Client: The target is the Immunity protein 45 domain-containing protein from Mitsuaria sp. 7, possibly just one domain of it: MKLIDLPGNVVQIGSIMRVPTVYTYRGDWYPEAIVDLLVFNAQGFSKESATGMIAITGYKAGLINVIFPLASKPAQQFGLSKQWLIDKWTEWVYPAGNVQDVWIRLESQVLEMPDGSVPVPID

The starting design is this minibinder: QNFSIILKNFDEDNEEEFIEIALELIEEREELISSGSEDSEEEKEKLLSFIIVFISQVDRYFRRKKARGGEDSEEEEKLRSLLRILRSFL

Predicted complex (target, then binder):
């Protein structure tokens, strides 16, 4: 679903955003790319229980994309305020991007072995 | 001003560009401290986020350079000195 269509005001840790990236470098525009960003618990990078995003696809995969400020925390809840994220998208995530083009998946993947299945051999 | 774009799309093989960005981050922090404004607290948090993102990228660059058998250079030594300064802000 699109981020703007997410019900409620909390983006949960473990959510994955698919983001069209657009950048400028020294005044020039560069080709758009699509990057997947994982919302993670950034506790330990700041003094508060803060959230951030880490790239999980592309040449930046495994690198921290952003550490959000304390103001991004929803009132009396753990996670990332959706309304804050939408309002601050160009300031904190991508200055030239449009938050209306962002897609989100709410859950972490759950891997289960099918009942009675035989695992693939590991070599 | 465009740190988030630069850091997310930065070319990892250019030590001179890393040095330029590091100097800009240091200068930006010094300006924020000298301003003394209460309104600068959110800007300080934003700058710390950019510093963390930058350090993460440079750390990966150094690990990859060492894995390729790259030798230390004057630019690398300067960049490591700048990283020590940036880490001290955290």
């Amino acid at each position: 679903m699109k981020l703007i269509d997410l019900p409620g005001n909390v983006v949960q840790i473990g959510s994955i955003m698919r983001v069209p990236t657009v950048y400028t470098y020294r005044g020039d525009w560069y080709p758009e790319a699509i990057v997947d960003l994982l919302v993670f618990n950034a506790q330990g990078f700041s003094k508060e229980s803060a959230t951030g995003m880490i790239a999980i696809t592309g040449y930046k995969a495994g690198l921290i994309n952003v550490i959000f400020p304390l103001a991004s925390k929803p009132a009396q809840q753990f996670g990332l305020s959706k309304q804050w994220l939408i309002d601050k998208w160009t300031e904190w995530v991508y200055p030239a991007g449009n938050v209306q083009d962002v897609w989100i998946r709410l859950e972490s993947q759950v891997l289960e072995m099918p009942d009675g299945s035989v695992p693939v051999p590991i070599d | 001003q465009n740190f988030s774009i630069i850091l997310k799309n930065f070319d990892e093989d250019n030590e001179e560009e890393f040095i330029e960005i590091a100097l800009e981050l240091i200068e930006e922090r010094e300006e924020l401290i000298s301003s003394g404004s209460e309104d600068s607290e959110e800007e300080k948090e934003k700058l710390l986020s950019f510093i963390i993102v930058f350090i993460s990228q440079v750390d990966r660059y150094f690990r990859r350079k060492k894995a390729r058998g790259g030798e230390d250079s004057e630019e690398e030594e300067k960049l490591r000195s700048l990283l020590r300064i940036l880490r001290s802000f955290l």

Consultant: All structures and binding effects here are computed predictions, not measurements.

Client: Which way does Lys8Asn, in the binder's first helix, move binding?

Consultant: Downward, the prediction says. Lys8 hydrogen-bonds to the target's Asn65 and Val93 backbone and lies against Tyr94. Asparagine, probably too short to reach them, only grazes target Lys60. The starting design remains the reference.

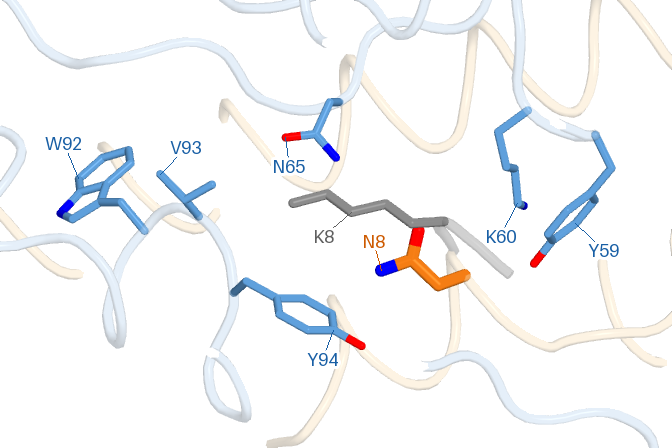
Lys8Asn near target Asn65, Val93 and Tyr94, with the old side chain gray, the new one orange and target residues blue. These views use one predicted model apiece and draw its polar contacts as dashes; the discussion ignores those that don't recur across predictions.

Client: Is Ser4Leu bad news for binding?

Consultant: No, predicted binding rises. Serine in this first-helix position only brushes the target's Val93 and Pro95, whereas leucine nestles against both, plus Glu91 and Trp92. The larger nonpolar side chain likely fills unused space. This variant becomes the reference.

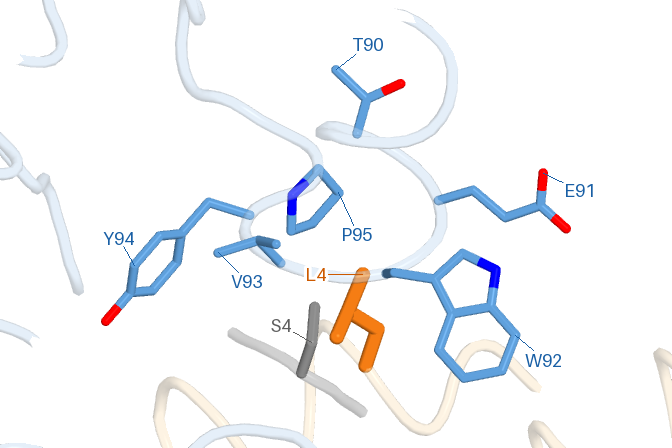
Ser4Leu beside target Glu91, Trp92, Val93 and Pro95.

Client: How would you characterise Leu90Val?

Consultant: Predicted binding is essentially unchanged. The binder's last residue goes from no steady contact to skimming target Phe45, apparently too little to matter. The swap is dropped.

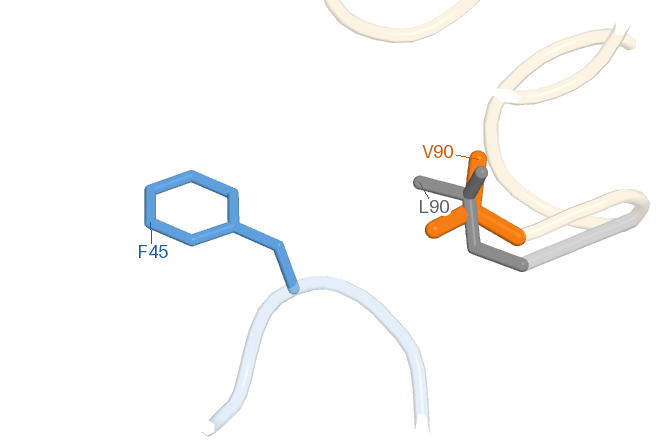
Leu90Val with target Phe45.

Client: Does Ile5Glu make the binder weaker?

Consultant: No, stronger in the prediction. Either side chain rests against target Pro95 from the first helix, and binder Gln57 loses a hydrogen bond to target Lys60, so the contacts don't explain the gain. The reference now carries Leu4 and Glu5.

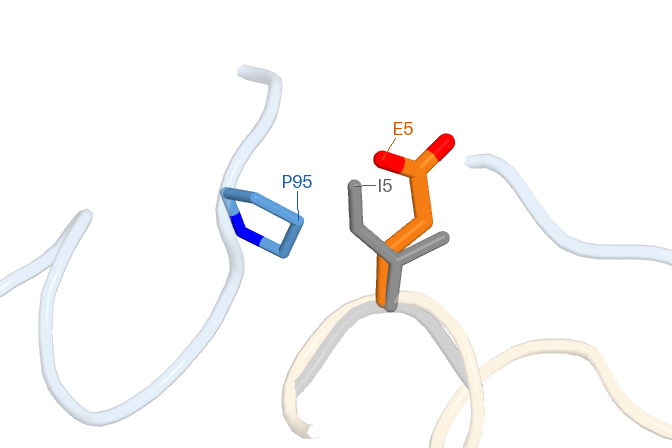
Ile5Glu beside target Pro95.

Client: What's the outcome of Lys46Arg, in the third helix?

Consultant: No meaningful predicted shift. Both positive side chains lie along the target's Glu91 and Trp92. Arginine trades the salt bridge with Glu91 for a hydrogen bond to its backbone, seemingly an even exchange. Lys46 stays.

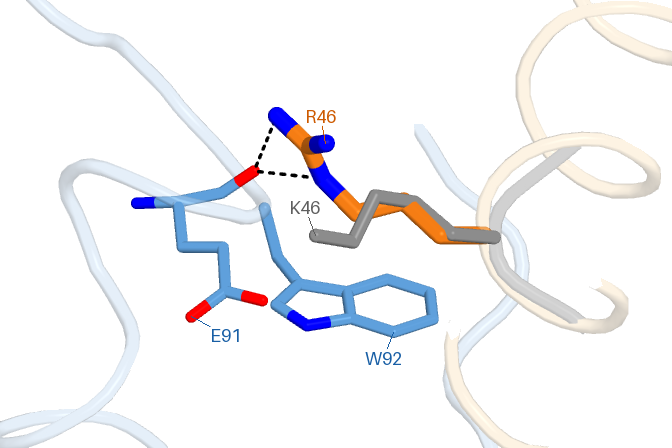
Lys46Arg with target Glu91 and Trp92.

Client: In which direction does Ser49Asp take binding?

Consultant: Sharply downward in the prediction, with no reliable bound arrangement. Ser49, in the third helix, sits against target Ile67 and hydrogen-bonds to its backbone. Aspartate may fail because it brings extra bulk and a charge into that close fit. Serine is kept.

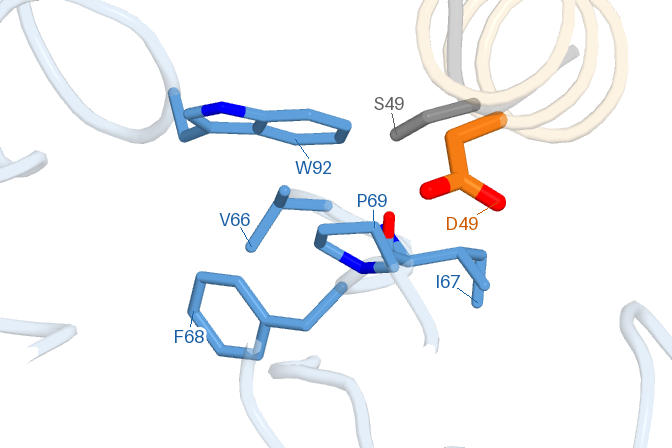
Ser49Asp laid onto the earlier design's pose, near target Val66, Ile67 and Trp92.

Client: Is Val53Phe, one turn along, bad news?

Consultant: Yes, predicted binding suffers badly, and the variant can't be placed on the target with confidence. Valine fits against the target's Ile64 and Asn65, where an aromatic ring plausibly lacks room. The reference stands.

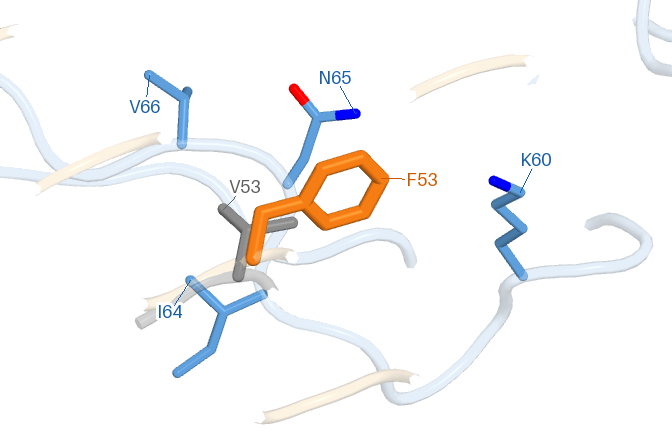
Val53Phe near target Ile64, Asn65 and Val66.

Client: Characterise Leu48Phe, also in the third helix.

Consultant: Impaired binding is predicted. Leucine hardly reaches target Phe45, while phenylalanine presses against both it and Ser46. That added contact leaves the decline unexplained, and Leu48 stays.

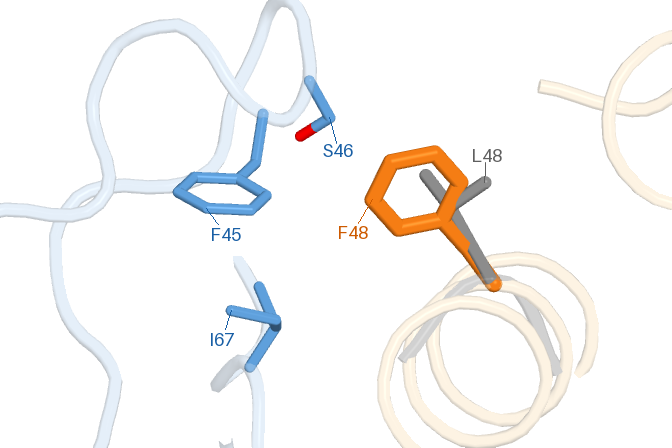
Leu48Phe beside target Phe45 and Ser46.

Client: Does Gln57Met weaken binding?

Consultant: No, predicted binding is about the same. Glutamine leans on target Leu63 from the third helix, and methionine only brushes Leu63 and Lys60. That contact seems to contribute little. The swap isn't kept.

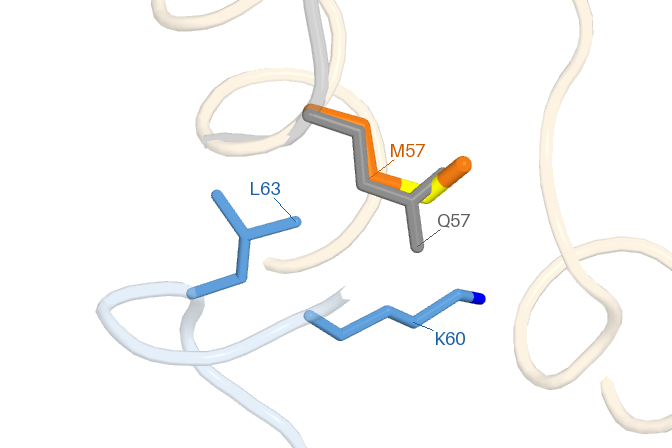
Gln57Met with target Lys60 and Leu63.

Client: What comes of Val53Met?

Consultant: A predicted reduction, milder than with phenylalanine. Methionine keeps the contacts with the target's Ile64 and Asn65 and adds Val66, but binder Lys8 loses a backbone hydrogen bond to target Lys60. Both swaps suggest a cramped site, where a flexible chain adapts better than a ring. Valine remains.

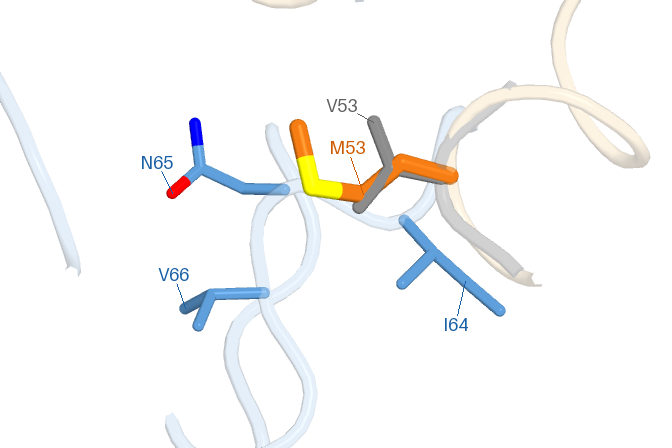
Val53Met against target Ile64, Asn65 and Val66.

Client: Which way does binding go with Asp13Asn, in the loop after the first helix?

Consultant: Neither way, by the prediction. Removing the charge costs a salt bridge with target Arg26, while binder Lys8 gains a hydrogen bond to the target's Trp92 backbone. The bridge may be worth little, or its loss may be offset. Asp13 stays.

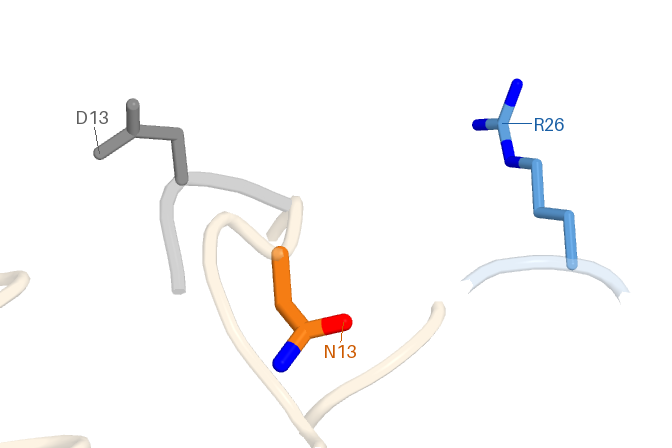
Asp13Asn with target Arg26.

Client: Is Ser56Ile, in the third helix, bad news?

Consultant: Yes, predicted binding falls steeply. Isoleucine touches the target's Phe45 and Ile64 but lacks the hydroxyl that lets serine hydrogen-bond to the Ile64 backbone. Binder Leu7 and Glu45 also lose hydrogen bonds, to target Lys60 and Leu70 respectively, suggesting that the bulk shifts the interface. The swap is dropped.

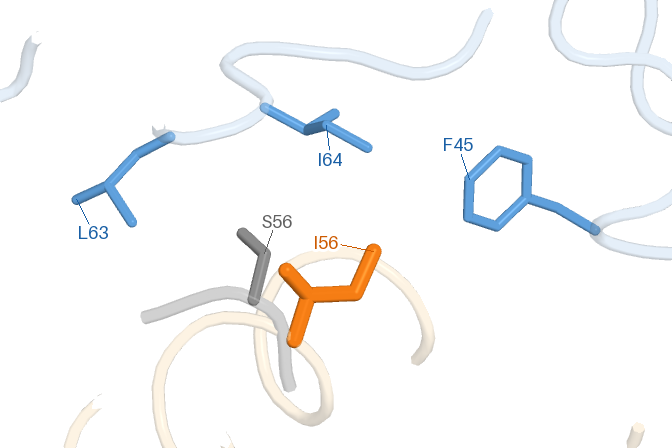
Ser56Ile near target Phe45, Leu63 and Ile64.

Client: How would you describe Glu12Gln?

Consultant: Unchanged predicted binding. This loop glutamate only skims the target's Tyr59, Lys60 and Leu63, and glutamine makes no lasting contact. The charge appears dispensable here, and the reference holds.

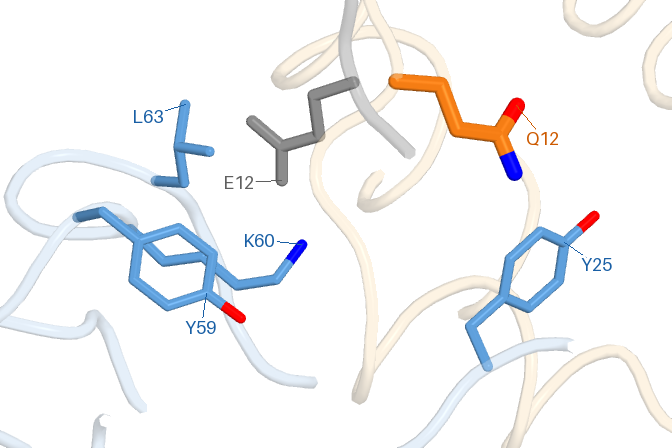
Glu12Gln near target Tyr59, Lys60 and Leu63.

Client: Does Asp11Met give a weaker binder?

Consultant: No, a stronger one is predicted. Aspartate just grazes target Arg26, whereas Met11 forms a backbone hydrogen bond with target Tyr59. Binder Asn9 gains one with target Lys60, and binder Phe10 meets target Tyr30. The benefit probably comes from the loop settling differently, more than from methionine's own contacts. Met11 joins the reference.

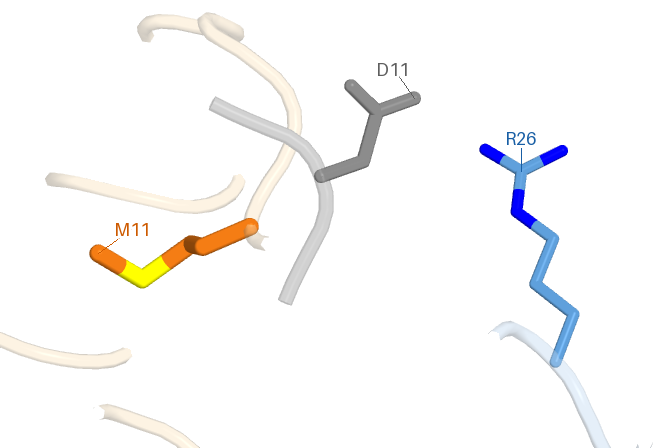
Asp11Met with target Arg26.

Client: What's the outcome of Glu17Val, in the second helix?

Consultant: A large predicted reduction. Glutamate only brushes target Arg26, and valine has no steady contact, which hardly explains so big a drop. However, binder Asn9 loses its hydrogen bonds to the target's Thr24 and Lys60, so the swap may disturb the neighbouring loop. Glu17 is retained.

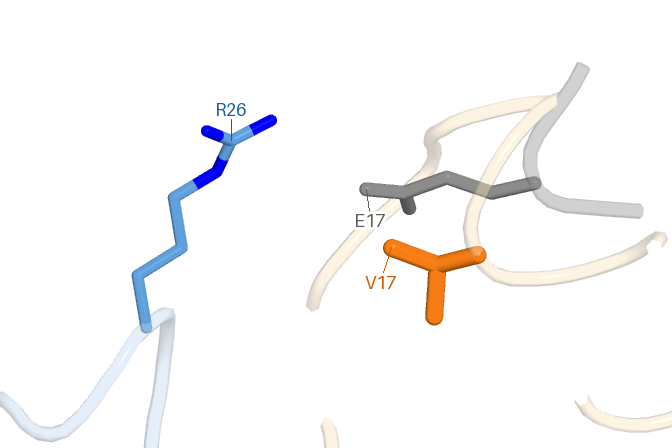
Glu17Val with target Arg26.

Client: Which direction does Leu4Ile send binding?

Consultant: No change is predicted. Both side chains cover the target's Glu91, Trp92 and Pro95, suggesting that nonpolar bulk matters more here than branching. Leu4 stays.

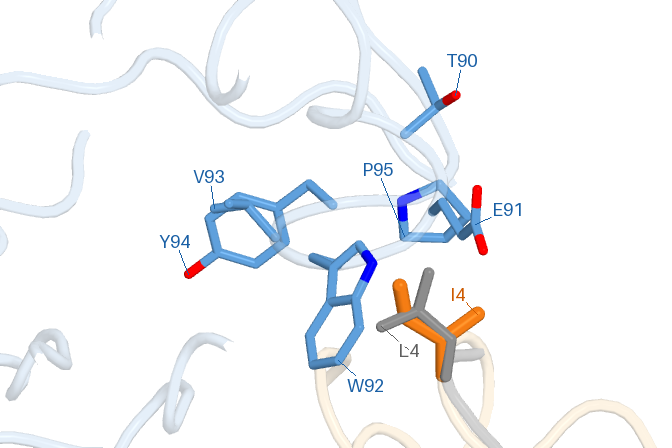
Leu4Ile beside target Glu91, Trp92 and Pro95.

Client: Which design is best overall?

Consultant: The one combining Ser4Leu, Ile5Glu and Asp11Met. It is predicted to bind far better than the start, with a confidently modelled interface. Its sequence is: QNFLEILKNFMEDNEEEFIEIALELIEEREELISSGSEDSEEEKEKLLSFIIVFISQVDRYFRRKKARGGEDSEEEEKLRSLLRILRSFL

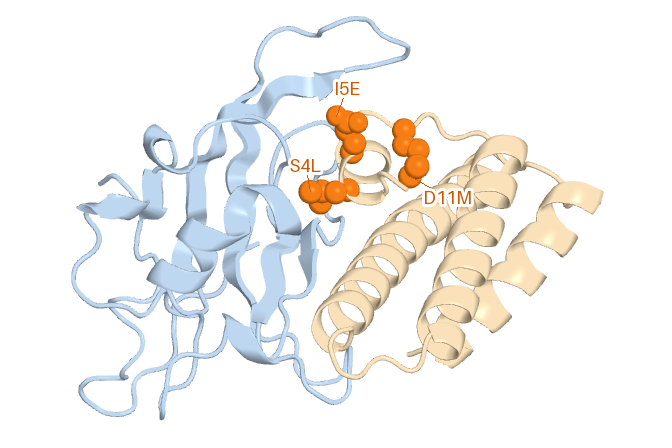
The final complex, with the target pale blue, the binder pale orange and side chains that differ from the start as orange spheres.

Client: What does this target want from a binder?

Consultant: In the binder's first helix, the predictions favor leucine or isoleucine at position 4, against the target's Glu91, Trp92 and Pro95, and a long lysine at 8, reaching target Asn65 and Val93. They also prefer glutamate to isoleucine at 5, for unclear reasons. The following loop does best hydrogen-bonded to the target's Thr24, Tyr59 and Lys60, with methionine at 11 and nearby Glu17 preserved.

In the third helix, they favor small side chains facing the target's Ile64 to Ile67: serines at 49 and 56 to bond with its backbone, and valine at 53 between them. Lysine or arginine serves at 46, and positions 12, 13, 57 and 90 tolerate the swaps tried. The predictions argue against shortening Lys8, putting aspartate at 49 or valine at 17, and adding bulk at 48, 53 or 56, even where it brings more contact.